# Substitutions in a minibinder against a DUF732 protein

The target was a DUF732 domain-containing protein from Pseudomonadota.

Target sequence: MTFKRRVKEVMSKGLWMKRVPQRRVRASVLALAAALSLPLHAADMGDTDAQYAAVATLGESNGIALQCKYLDLVREMKQAVVAHAPKERSFGMAFDDATNRAFLAFAHENATCPTHATLAQQVGERIEGVARAFAAQ

Starting binder: DEFRREMKRALRKLRRRYERIARRRPRSRSQRRAYREMRSGINEYIDGANELVDEVKSVPPEEREEAIRLVMLLYHNLESMVDHFDHIMQ

Folding the sequences together gives this model.
């Protein structure tokens, strides 16, 4: 499909926003883990990982909302990311990546749109999850 | 048609918004880096989106609804990029 391929080419320009590497956090975690000898499992569950997971989970709902043309929910989710995430492009990129993946997966699976009320409830819960992830210390 | 006209208007408004933000001067090294990287990507994205809006009519009729949805995805991704650029540049 020529049109769909062209769309994917344009979308890849947005993906030029590279994910923020965890190297700064990883270097600090490695030094701490070596000093304490374990648990390395706890180091892998840092606040930053939870923040990216929450933003990506919200982005999945955004991909569905876009497919189903629930533009009010799309606006609400974008506002939530701006309101809670720090001024770093990595969180915007994580949200957009998850949105794109969910949008394309929804179409590929030929999924049925949830009702606006059903998706709105999920969106509300996931916005709360984003708020908690960035409020956690 | 109506979709094309509305989408072109939306893209023009979004470009004007982006240009207003782009006149702000980055103050930190990280802001300067983000400014350069995001500005280039946003400009190329706007150009590509405009071309694809014009091409929707050329898509076979049975695929046209999917093409419209894909263009809507492009617009909202672009709006998201501009929102994050605005956020970074504040």
């Amino acid at each position: 499909m020529t049109f769909k391929r062209r769309v994917k080419e344009v979308m890849s320009k947005g993906l030029w926003m590279k994910r923020v590497p965890q190297r700064r956090v990883r270097a600090s975690v490695l030094a701490l883990a070596a000093a304490l000898s374990l648990p390395l499992h706890a180091a892998d569950m840092g606040d930053t990982d939870a923040q990216y997971a929450a933003v990506a989970t919200l982005g999945e709902s955004n991909g569905i909302a876009l497919q189903c043309k629930y533009l009010d929910l799309v606006r609400e989710m974008k506002q939530a990311v701006v309101a809670h995430a720090p001024k770093e492009r990595s969180f915007g990129m994580a949200f957009d990546d998850a949105t794109n993946r969910a949008f394309l997966a929804f179409a590929h699976e030929n999924a049925t749109c949830p009702t606006h009320a059903t998706l709105a409830q999920q969106v509300g819960e996931r916005i709360e999850g984003v708020a908690r992830a960035f409020a956690a210390q | 048609d109506e979709f094309r006209r509305e989408m072109k208007r939306a893209l023009r408004k979004l470009r004007r918004r982006y240009e207003r933000i782009a006149r702000r001067r980055p103050r930190s090294r990280s802001q300067r880096r983000a400014y350069r990287e995001m500005r280039s990507g946003i400009n190329e994205y706007i150009d590509g989106a405009n071309e694809l809006v014009d091409e929707v009519k050329s898509v076979p009729p049975e695929e046209r609804e999917e093409a419209i949805r894909l263009v809507m995805l492009l617009y909202h991704n672009l709006e998201s990029m501009v929102d994050h650029f605005d956020h970074i540049m504040q």

All structures, and the effects of every sequence change, were computed rather than measured.

## The middle of binder helix 3

Step 1 looked at Glu79Val in the binder, where the glutamate formed a salt bridge with target Lys78. The predicted call was reduced binding, so the starting design remained the incumbent, the best design so far. The variant had no reliable pose, but valine cannot pair with lysine, which probably explained the loss.

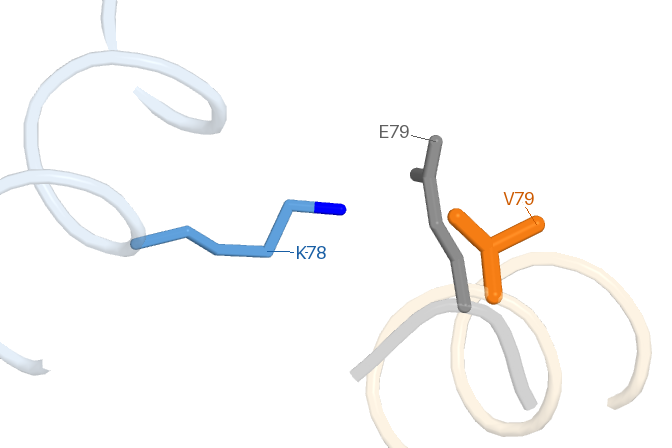
Glu79Val beside target Lys78, with the old side chain gray, the new one orange and target residues blue. The close-ups each come from a single predicted structure, whose polar contacts are dashed; only those that persist from model to model count as bonds in the text.

Step 2 combined Met38Ala and Leu74Tyr. Met38, in helix 2, lay against target Trp16, and Leu74 against target Val7, Val10 and Met11. Judged against the incumbent, the pair diminished predicted binding and was dropped. No dependable complex emerged; either lost tryptophan packing or a bulky, polar-tipped ring could have been responsible.

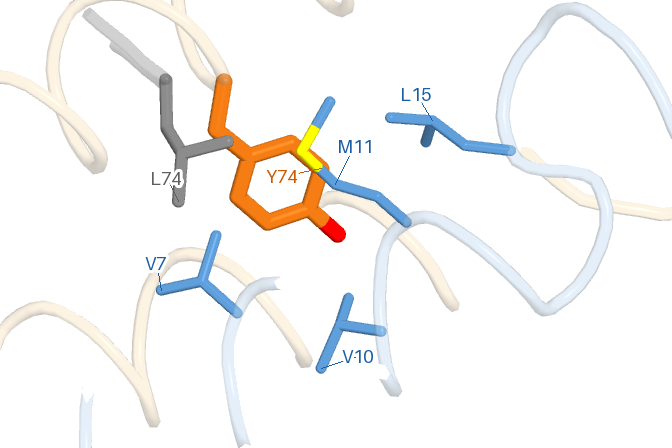
Leu74Tyr with target Val7, Val10, Met11 and Leu15.

Step 3 tried Leu74Gln alone, at the same hydrophobic contact. Modelled binding fell, and the leucine stayed. The pose was again uncertain, though an amide would plausibly be a poor partner for valine and methionine side chains.

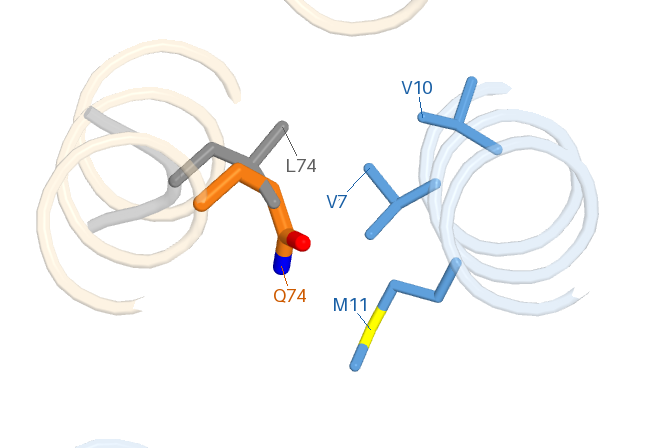
Leu74Gln with target Val7, Val10 and Met11.

Step 4, Asn77Asp, altered a residue hydrogen-bonded to target Asn100. It yielded a binder predicted to grip much less firmly, and was rejected. No trustworthy pose was found. Aspartate keeps the shape but trades a hydrogen-bond donor for a charge, which this site may not accommodate.

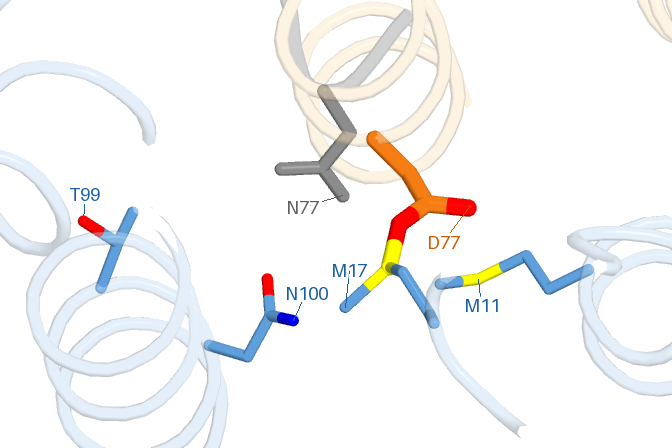
Asn77Asp with target Met11, Met17, Thr99 and Asn100.

Step 5 paired Ile42Val, which had no stable target contact to lose, with Glu79Leu at the salt bridge to target Lys78. The computed effect was strongly unfavorable, and neither was kept. The binder could not be placed reliably. Loss of the acid fitted both this step and step 1, although Val42 may have contributed.

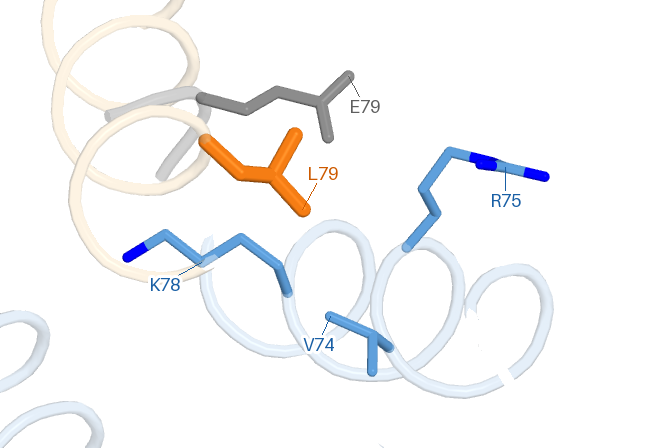
Glu79Leu with target Val74, Arg75 and Lys78.

## Around target Trp16 and Gly92

Step 6 made Arg33Glu and Gly41Met in helix 2. Arg33 had no lasting target contact, while Gly41 grazed target Lys13 and Trp16. Predicted binding strength was higher, and this variant became the incumbent. Glu33 stayed clear of the target, while Met41 packed against target Gly14 and Trp16. Binder His84 and His87 gained hydrogen bonds to the backbone of target Glu88 and Val82, respectively. The binder may have seated better, but neither substitution could be credited alone.

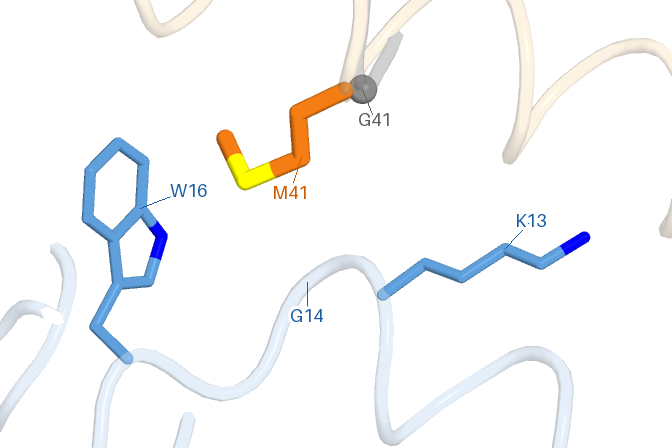
Gly41Met with target Lys13, Gly14 and Trp16.

Step 7 looked at His84Phe in helix 3. Besides its hydrogen bond to target Glu88, the histidine touched target Arg89 and Gly92. The predicted call was greatly enhanced binding, and Phe84 was carried forward. Its ring nestled among target Val81, Ala85, Glu88, Phe91 and Gly92. Filling this largely nonpolar pocket apparently outweighed losing both the hydrogen bond and a salt bridge from binder Glu66 to target Lys4.

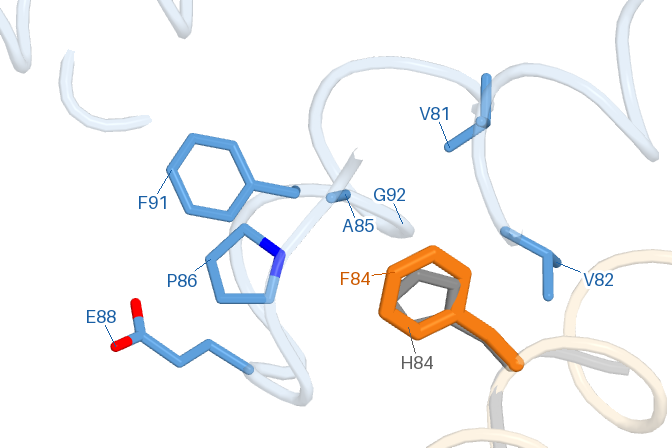
His84Phe with target Val81, Ala85, Glu88, Phe91 and Gly92.

Step 8, Asp86Ser, changed a nearby residue with no persistent target contact. Judged against the incumbent, it diminished predicted binding and was set aside. Serine made no steady contact either, so the interface offered no explanation.

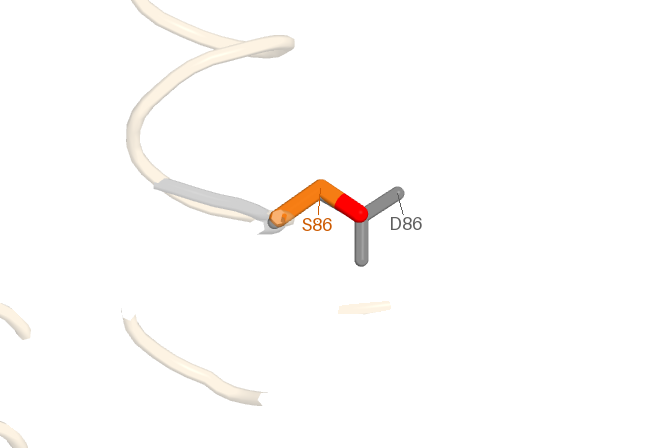
Asp86Ser, with no target residue close enough to draw.

## The target's N-terminal helix

Step 9 tried Leu74Met, where the leucine now touched target Val7 and Val10. Modelled binding held about steady, and the incumbent stood. Methionine kept these contacts and also reached target Met11. With steps 2 and 3, this suggested that the site suited a nonpolar, nonaromatic chain.

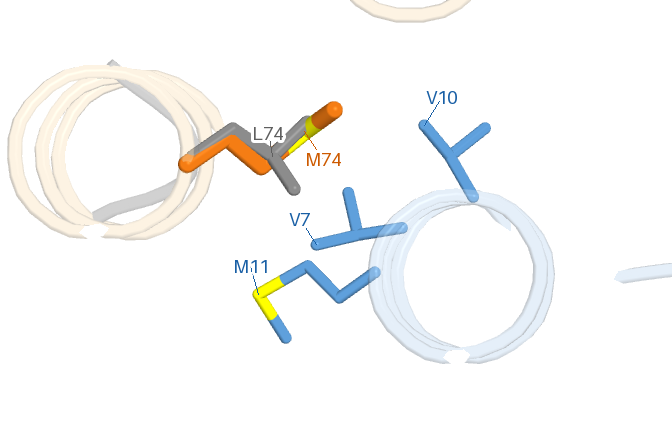
Leu74Met with target Val7, Val10 and Met11.

Step 10, Leu52Phe, replaced a helix 2 leucine resting on target Phe3, Arg6 and Val7. It yielded a binder predicted to grip far less firmly, and was discarded. The ring additionally reached target Val10, but binder Glu51 lost its salt bridge to target Arg6, and binder Leu70 and Leu74 lost packing with target Phe3 and Val7, respectively. The extra bulk probably wedged the helices apart.

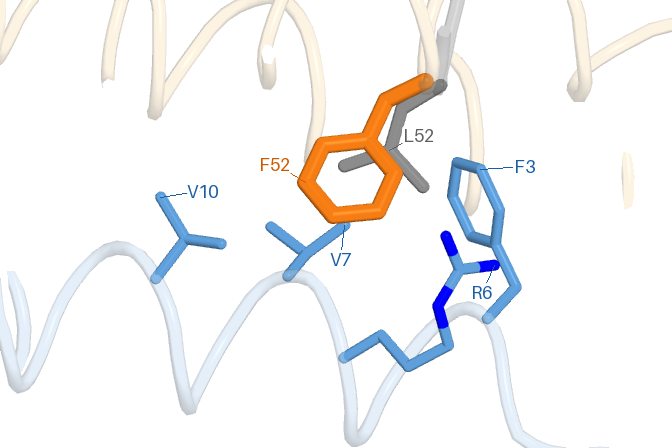
Leu52Phe with target Phe3, Arg6, Val7 and Val10.

Step 11 combined Leu52Tyr, at that same site, with Val71Thr, where the valine touched target Phe3. The computed effect was strongly unfavorable, and both were dropped. No reliable pose remained. Crowding at position 52 would agree with step 10, but threonine's hydroxyl could also have disturbed the hydrophobic cluster.

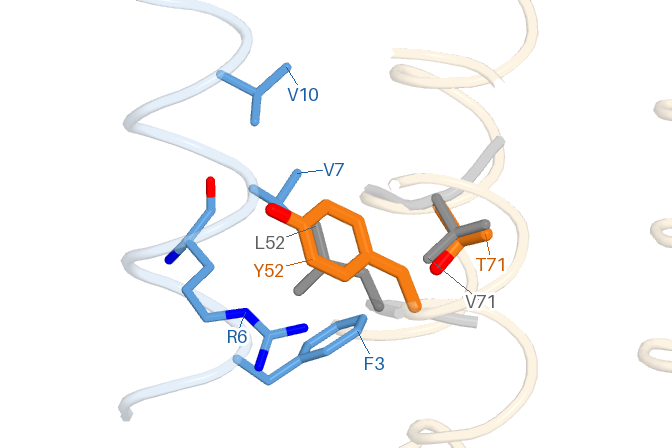
Leu52Tyr and Val71Thr with target Phe3, Arg6, Val7 and Val10.

Step 12, Tyr45Asn, removed a ring lying over target Val10 and Gly14. Predicted binding strength was far lower, so the tyrosine was retained. Asparagine only brushed target Val10, Met11 and Gly14, and binder Leu74 lost contact with target Val7. A broad side chain was probably needed to cover the flat surface at the glycine.

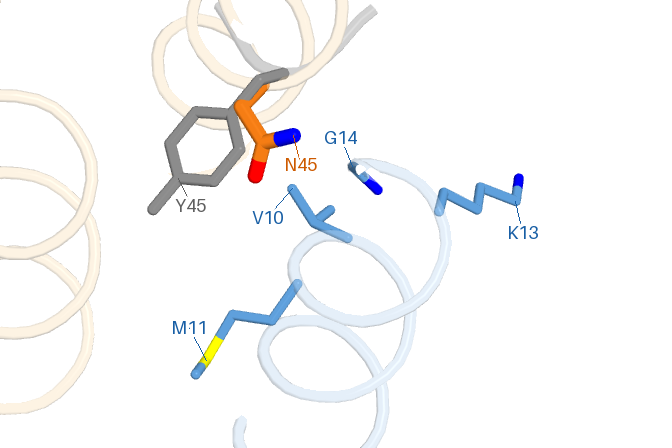
Tyr45Asn with target Val10, Met11, Lys13 and Gly14.

## The edges of the interface

Step 13 looked at Glu55Gln with Ile88Phe. Glu55 formed a salt bridge with target Arg6, and Ile88 rested on target Lys87 and Arg89. The predicted call was greatly reduced binding, and the incumbent stood. Gln55 touched target Phe3 instead, Phe88 merely skimmed target Lys87 and Glu88, and binder Phe84 lost target Ala85. Salt bridges gained elsewhere apparently did not compensate, and either substitution could have caused the drop.

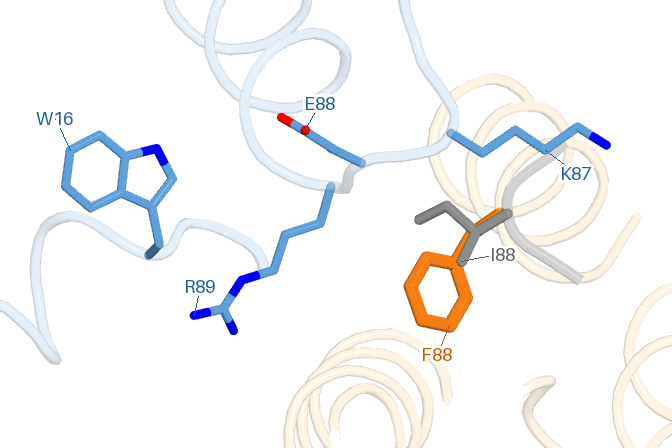
Ile88Phe with target Trp16, Lys87, Glu88 and Arg89.

Step 14 paired Met38Leu with His87Asp. Met38 by then had no steady target contact; His87 hydrogen-bonded to the backbone of target Val82 and Ala85 and packed against target Val82 and Lys87. Against the incumbent, the pair sharply diminished predicted binding and was rejected. Leu38 stayed off the target. Asp87 gained a salt bridge with target Lys87 but lost the backbone bonds, and binder Gln90 lost its own to that lysine. Aspartate's inability to donate hydrogen bonds was a plausible cause, though it was not tested alone.

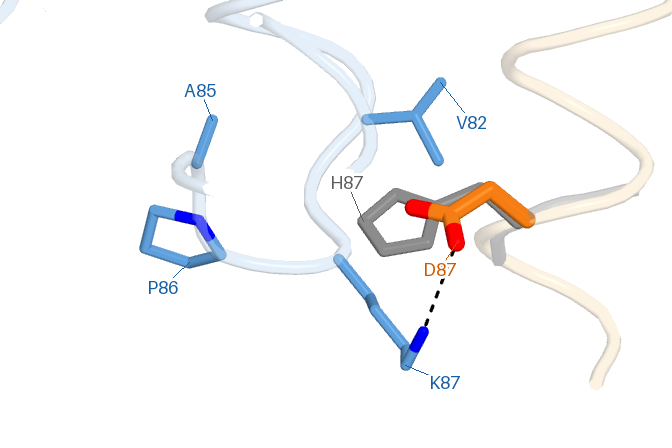
His87Asp with target Val82, Ala85, Pro86 and Lys87.

Step 15 tried Glu44Ala, at a glutamate just within reach of target Lys13. Modelled binding dropped, and Glu44 stayed. Alanine's contact was equally marginal, so packing did not explain the result; a loose attraction to the lysine may have been lost.

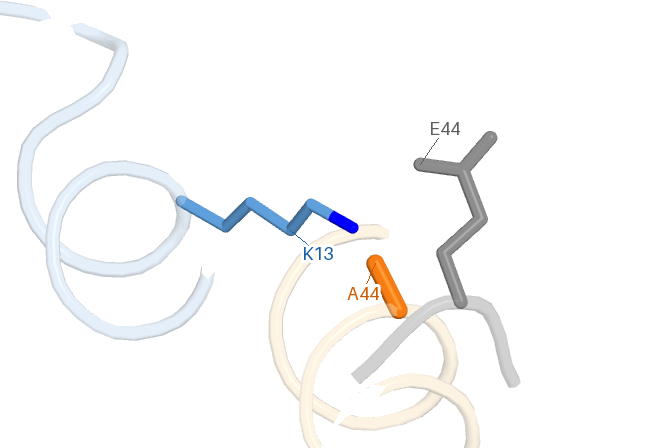
Glu44Ala beside target Lys13.

Step 16, Met41Gly, restored the starting residue where methionine now lay against target Lys13 and Gly14. It yielded a binder predicted to grip more firmly, which became the incumbent. Glycine made no steady contact, and binder Glu37 lost its salt bridge to target Arg89, so the contacts did not account for the gain. With Phe84 present, the methionine appeared to be a hindrance, casting doubt on its role in step 6.

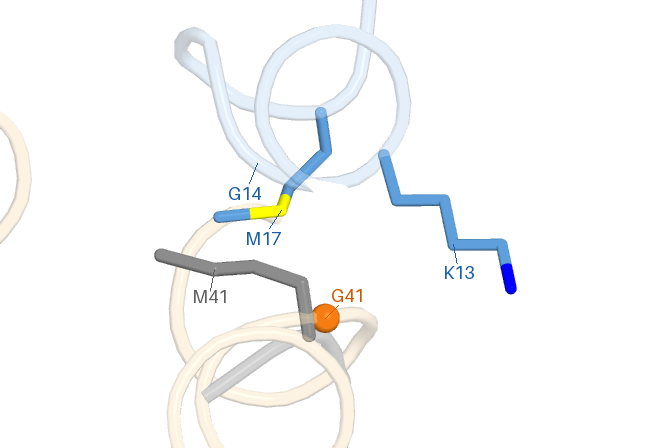
Met41Gly with target Lys13, Gly14 and Met17.

Step 17, Met72Phe, changed a residue that lightly touched target Leu71. The computed effect was unfavorable, and the methionine was kept. Phenylalanine found no stable target contact. The salt bridge from binder Glu37 to target Arg89 returned, among other gains, leaving the decline unexplained.

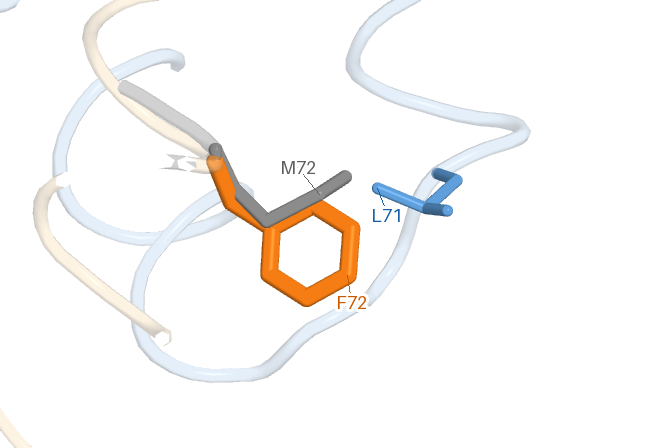
Met72Phe beside target Leu71.

Step 18, Ile88Ser, shortened the side chain resting on target Lys87 and Arg89. Predicted binding strength was far lower, and the incumbent stood. Serine had no lasting contact, the pose shifted, and binder Phe84 lost target Val81. Isoleucine probably steadied this end by fitting against the nonpolar stems of the lysine and arginine, as Phe88 had scarcely done in step 13.

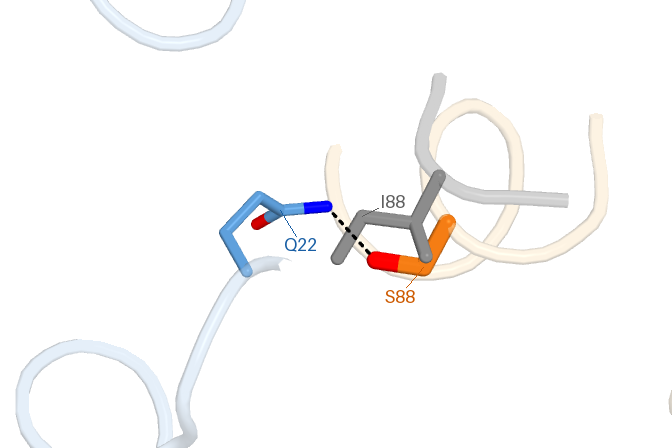
Ile88Ser near target Gln22, with the old binder laid onto the new pose.

## The whole interface

The best design came from step 16 and differed from the start only by Arg33Glu and His84Phe. Its modelled interface was confident, and its predicted binding was far better than the starting design's.

Final binder: DEFRREMKRALRKLRRRYERIARRRPRSRSQREAYREMRSGINEYIDGANELVDEVKSVPPEEREEAIRLVMLLYHNLESMVDFFDHIMQ

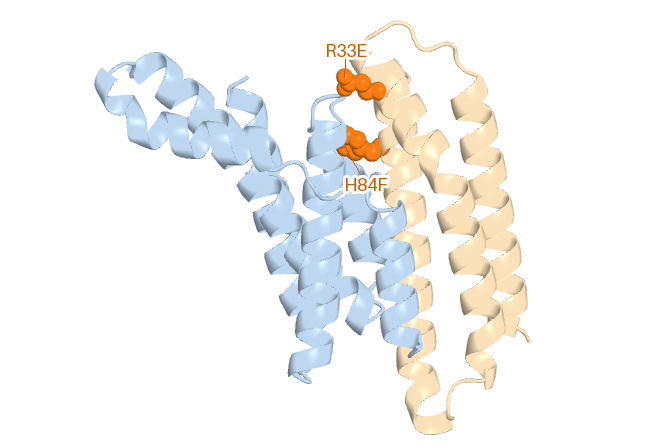
The final complex, with the target pale blue, the binder pale orange and the changed side chains as orange spheres.

The predictions favored two hydrophobic anchors. One was binder Phe84, the clearest single gain, in the pocket lined by target Val81, Ala85, Phe91 and Gly92, with binder Ile88 alongside. The other covered target Phe3, Val7, Val10 and Gly14, using a broad ring at binder position 45, leucine at 52, and leucine or methionine at 74.

Between the anchors, the predictions favored a neutral amide at binder position 77 for target Asn100 and an acid at 79 for target Lys78. At the edges they preferred binder Glu44, Met72, Asp86 and, alongside Phe84, Gly41, for unclear reasons. Support for binder Glu55 and His87 came only from paired substitutions.

They disfavored aromatic bulk at binder position 52, a polar side chain at 74, a charge at 77, hydrophobic replacements at 79, and small polar residues at 45 or 88.